Recognition of a bacterial HMA domain-containing protein by an antibody Fv

An arginine projecting from a strand of the target lay in the middle of the site, ringed by aromatic and acidic side chains of an antibody Fv. The target was a bacterial HMA domain-containing protein, or possibly one domain of it. All structures here were modeled, so every effect on binding is a prediction and not a measurement.

Target sequence: MHTTQRLTIPIDGLGCGGALRAEGVLSRLPGVIRAYVNPATEMGYVEYDPGQFDLSHLRSALARAGFEAGPPSIR

Starting Fv: VH: EVKLQESGGGLVQPGGSLKLSCATSGFTFSDYYMYWVRQTPEKRLEWVAYINLGGSYTYYPDTVKGRFTISRDNAKNTLYLQMSRLKSEDTAMYYCARDVFFQGSDYWGQGTTVTVSS VL: DIVLTQSPSSLSASLGDTITITCHASQNIGDDLSWYQQKPGNIPKLLIYKASTLETGVPSRFSGSGSGTGFTLTISSLQPEDIATYYCQQDETLPYTFGGGTKLEIK

Binder residues are labeled heavy or light and numbered sequentially along each chain. At the start, the central arginine, target Arg34, formed salt bridges with heavy Asp99 and light Asp91, while heavy Tyr33, heavy Phe101 and light Tyr96 packed around it. Target Arg6 paired with light Asp32 and light Glu92, and target Ile33 lay against heavy Tyr50, heavy Tyr57 and light Leu94.

Round 1, heavy Tyr57Phe + light Glu92Gln + light Leu94Tyr, was predicted to destabilize the complex severely, and the starting design remained the running best. The mutations removed the hydroxyl that hydrogen-bonded to target Asp49, neutralized a partner of target Arg6, and put a larger ring where leucine had fitted against target Thr4 and Ile33. Any of these could have been costly, but the variant could not be placed reliably on the target.

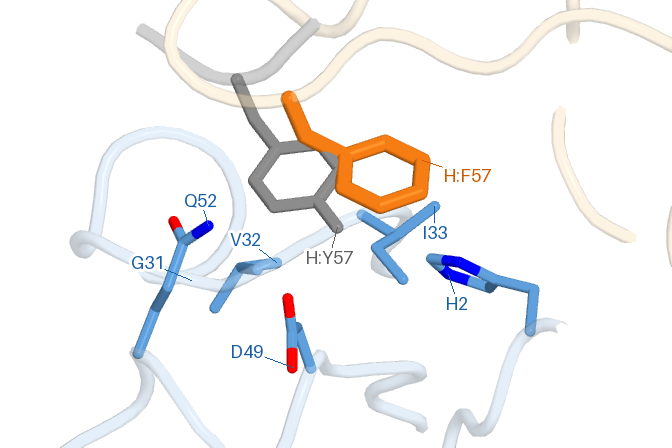
Heavy Tyr57Phe, with the old side chain in gray, the new one in orange, and target residues including Ile33, Asp49 and Gln52 in blue. In every panel, a dashed line is a polar contact in that particular model; the text follows the consensus of the predictions, so the two can differ.

In round 2, heavy Phe102Met gave stronger predicted binding and became the running best. The phenylalanine, in CDR-H3, had rested on target Tyr45, whereas methionine reached both Tyr45 and Tyr36 of the target. A flexible thioether chain probably conformed to this pair of rings better than a rigid ring could. The gain came although heavy Asn52 lost its hydrogen bond to the backbone of target Val32.

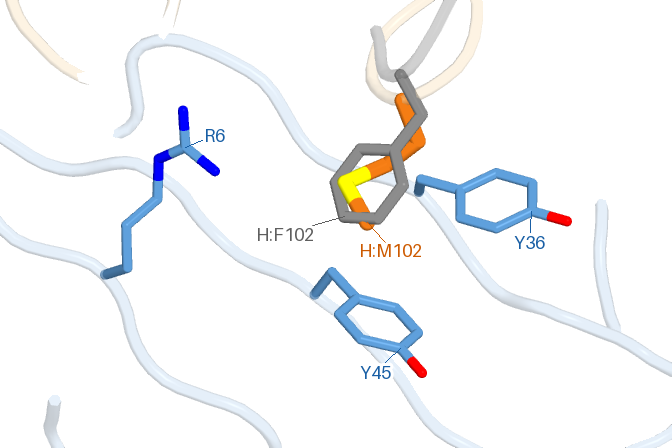
Heavy Phe102Met beside target Arg6, Tyr36 and Tyr45.

Heavy Asn52Leu, in round 3, was far inferior by the score and was dropped. This CDR-H2 asparagine now only grazed target Val32 and Ile33, so its contacts did not explain so large a loss, and the leucine variant gave no dependable structure. The loop may have needed a small polar residue there.

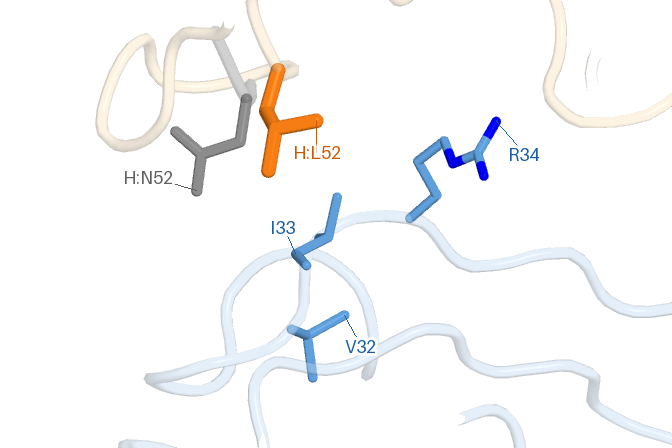
Heavy Asn52Leu near target Val32, Ile33 and Arg34.

Round 4 combined heavy Tyr33Ile + heavy Met102Val + light Leu94Ile, and predicted binding was much weaker. In the running best, heavy Tyr33 of CDR-H1 lay against target Arg34 and hydrogen-bonded to target Ser27 and the Ala35 backbone, bonds that an isoleucine side chain cannot make. Valine offered less reach toward the target tyrosines, and isoleucine at light 94 presented a different shape to target Thr4 and Ile33. The discarded variant had no trustworthy model, and the cause remained open.

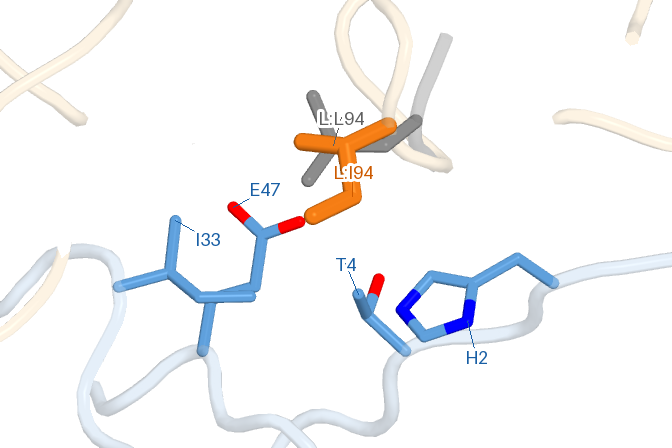
Light Leu94Ile with target His2, Thr4, Ile33 and Glu47.

Light Thr93Ser, the mutation of round 5, was predicted to stabilize the complex and was carried forward. The CDR-L3 threonine had hydrogen-bonded to the backbone and side chain of target Thr4, while serine instead leaned on target His2. Giving up hydrogen bonds does not readily explain a gain, though losing the methyl group may have let the loop settle more easily against the target's N-terminal segment.

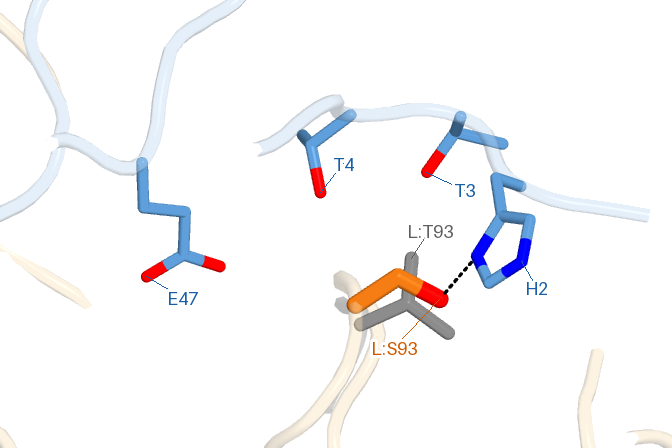
Light Thr93Ser alongside target His2, Thr3 and Thr4.

With heavy Asn52Asp in round 6, predicted binding was essentially unchanged, and the running best stood. Aspartate skimmed target Val32 and Ile33 just as asparagine had, while elsewhere light Lys50 came near the similarly charged target Arg6. Set beside the leucine result, this suggested that size or polarity mattered more than charge at heavy 52.

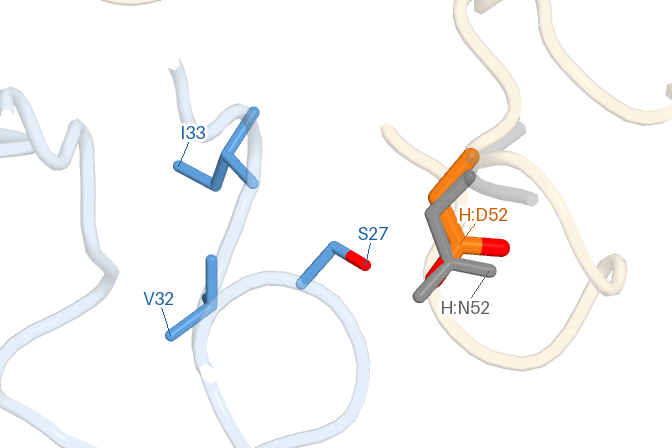
Heavy Asn52Asp near target Ser27, Val32 and Ile33.

Round 7, heavy Tyr33Asn + heavy Tyr50Trp + light Leu94Gln, proved far inferior by the score and was not kept. Asparagine at heavy 33 lost the packing against target Arg34 and the bond to the Ala35 backbone. Tryptophan at heavy 50 covered target Ile33 and Arg34 but gave up the tyrosine's bond to the Ile33 backbone. Glutamine at light 94 held target Thr4 but released Thr3 and Ile33. New contacts elsewhere, including a salt bridge from light Asp91 to target Arg6, apparently could not offset these combined losses.

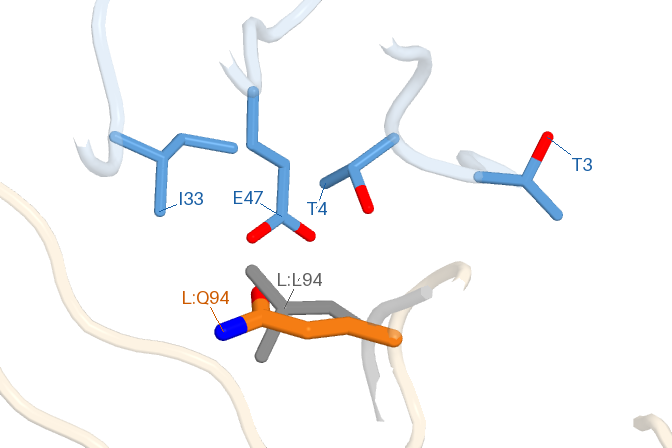
Light Leu94Gln with target Thr3, Thr4, Ile33 and Glu47.

In round 8, light Gly30Trp strengthened predicted binding and joined the running best. The CDR-L1 glycine had made no lasting contact, but tryptophan lay against Arg75, the target's C-terminal residue. An indole offers a broad, electron-rich face that suits arginine, and this probably outweighed the accompanying approach of light Lys50 to the same positive charge.

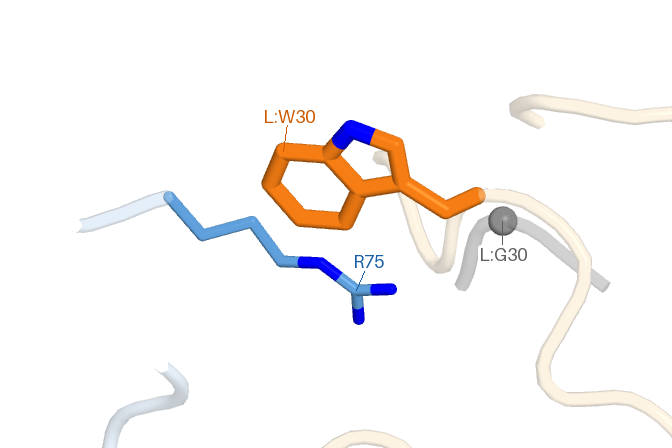
Light Gly30Trp and target Arg75.

Light Asp91Asn, in round 9, was predicted to destabilize the complex and was rejected. This CDR-L3 residue kept its backbone hydrogen bonds to target Arg6 and Arg34 but lost its salt bridge and packing with Arg34. Because the two side chains are nearly the same size, charge was the likely difference. A salt bridge gained between light Glu92 and target Arg6 did not compensate.

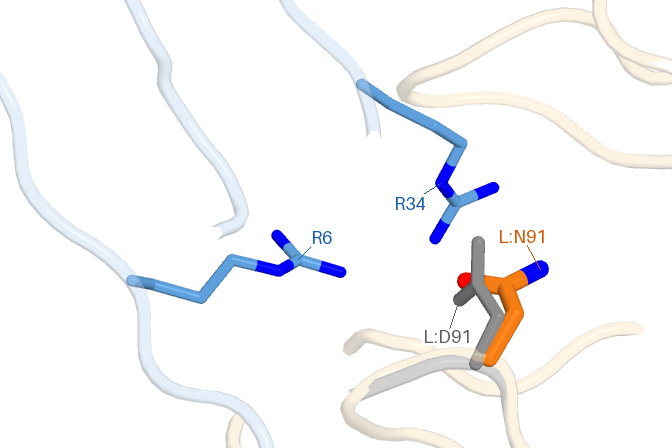
Light Asp91Asn with target Arg6 and Arg34.

Round 10 brought heavy Asn52Asp + heavy Tyr59Phe + light Glu92Asp, which was superior by the score, and all three were retained. Aspartate at light 92 preserved the glutamate's backbone bond to target Arg6 and its salt bridge with target Arg75. Heavy 52 stayed at the fringe of target Ile33, and neither ring at heavy 59 engaged the target steadily. A shorter acid may cost less to immobilize, but the contacts revealed no clear cause, and heavy Asn52Asp alone had earlier been neutral.

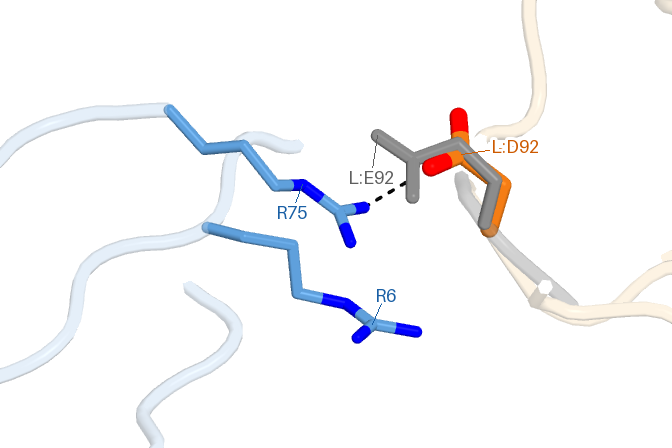
Light Glu92Asp with target Arg6 and Arg75.

After heavy Tyr33His + heavy Phe59Met + heavy Phe101Leu in round 11, predicted binding was far weaker, leaving the running best in place. Heavy Phe101 of CDR-H3 had spanned target Arg6, Arg34, Ala35, Tyr36 and Tyr45, and heavy Tyr33 had flanked Arg34 while bonding to the Ala35 backbone. Shrinking both plausibly mattered more than altering heavy 59, which lacked a steady partner, but no reliable arrangement emerged to confirm it.

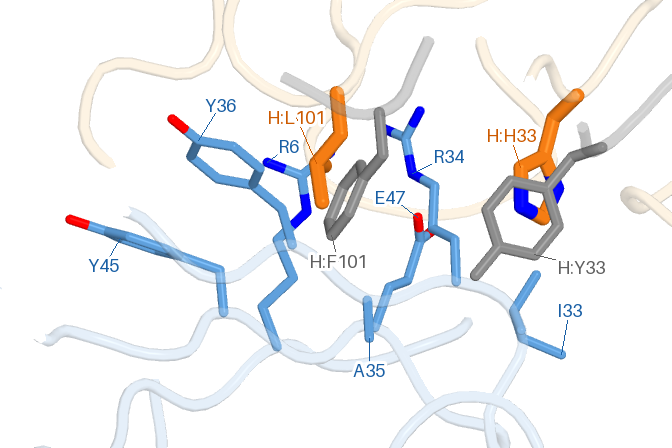
Heavy Phe101Leu and heavy Tyr33His among target residues including Arg6, Arg34, Ala35, Tyr36 and Tyr45.

Round 12, heavy Phe59Tyr + heavy Asp99Leu + light Asp92Arg, was predicted to destabilize the complex greatly and was set aside. Heavy 59 simply reverted, but heavy 99 lost the acid that paired with target Arg34, and light 92 turned positive where it had bridged to target Arg75. The variant's placement was uncertain, so lost attraction and added repulsion were only a likely explanation.

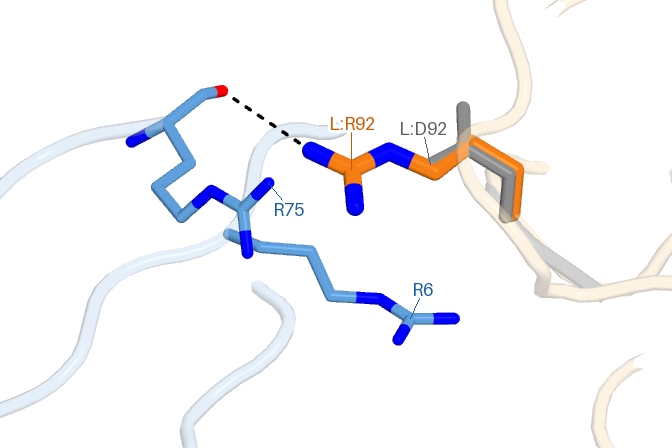
Light Asp92Arg with target Arg6 and Arg75.

Heavy Tyr35Leu, in round 13, was about equal by the score and was not adopted. The CDR-H1 tyrosine had only brushed target Arg34, and leucine made no persistent contact, while heavy Phe101 gained packing against target Val46 and Glu47. The ring at heavy 35 seemed to contribute little directly.

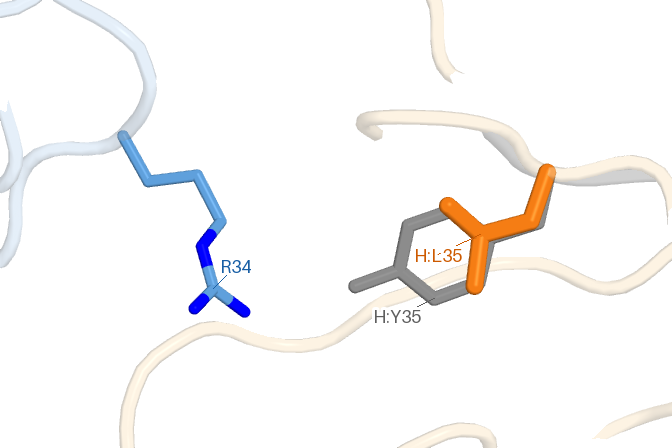
Heavy Tyr35Leu near target Arg34.

In round 14, heavy Ser56Asn left predicted binding much as it was, and serine stayed. Neither residue at this CDR-H2 position held on to the target, consistent with a harmless exchange of small polar groups outside the interface.

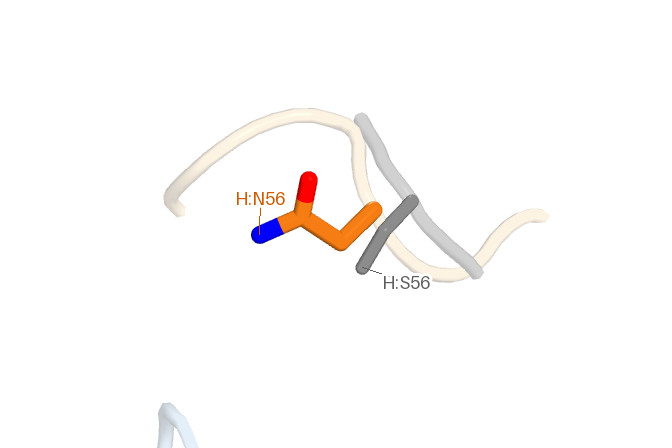
Heavy Ser56Asn, with no target residue close enough to be drawn.

Round 15 tried light Asp91Leu + light Ser93Leu + light Leu94Arg, which was far inferior by the score and was discarded. These CDR-L3 mutations removed an acid from target Arg34, enlarged the serine that by then rested on target Thr4, and replaced the leucine against target Thr4 and Ile33 with a cation. Each was a plausible liability on this arginine-rich face, although the new contacts could not be modeled with confidence.

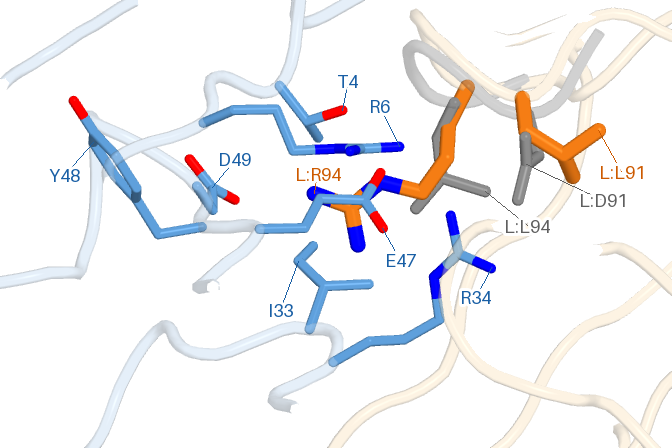
Light Leu94Arg and light Asp91Leu laid onto the earlier design's pose, with target residues including Thr4, Arg6, Ile33 and Arg34.

The best design overall was that of round 10, carrying heavy Asn52Asp + heavy Tyr59Phe + heavy Phe102Met + light Gly30Trp + light Glu92Asp + light Thr93Ser. Its predicted binding was far stronger than that of the start, and its interface was modeled with confidence.

Final Fv: VH: EVKLQESGGGLVQPGGSLKLSCATSGFTFSDYYMYWVRQTPEKRLEWVAYIDLGGSYTFYPDTVKGRFTISRDNAKNTLYLQMSRLKSEDTAMYYCARDVFMQGSDYWGQGTTVTVSS VL: DIVLTQSPSSLSASLGDTITITCHASQNIWDDLSWYQQKPGNIPKLLIYKASTLETGVPSRFSGSGSGTGFTLTISSLQPEDIATYYCQQDDSLPYTFGGGTKLEIK

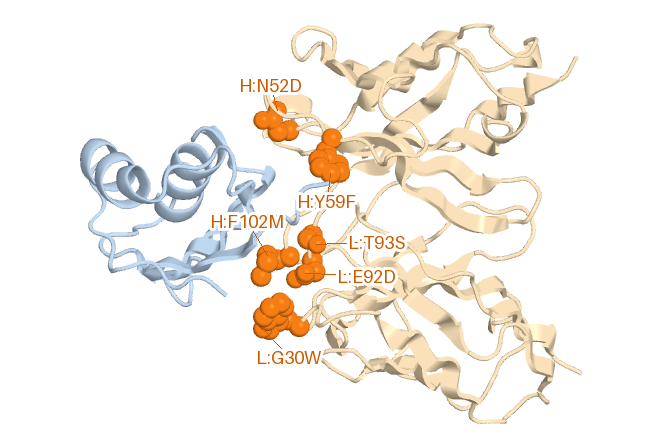
The whole final complex, with the target in pale blue, the binder in pale orange and the side chains that differ from the start as orange spheres.

The predictions favored a binder that met this target's arginines with acids and aromatic rings. Target Arg34 was held by aspartates at light 91 and heavy 99 and by rings at heavy 33, heavy 101 and light 96, although of these only light 91 was tested alone. Target Arg6 and Arg75 were served by aspartates at light 32 and 92, and Arg75 also by tryptophan at light 30. Around this core, the favored design placed flexible methionine at heavy 102 against target Tyr36 and Tyr45, tyrosines at heavy 50 and 57 and leucine at light 94 against target Ile33, and small polar residues at heavy 52 and light 93. The predictions argued against neutralizing light 91 or putting leucine at heavy 52. Less directly, because the mutations came in groups, they disfavored shrinking the rings around Arg34, removing hydrogen-bonded tyrosine hydroxyls, replacing light Leu94 and bringing positive charge into CDR-L3.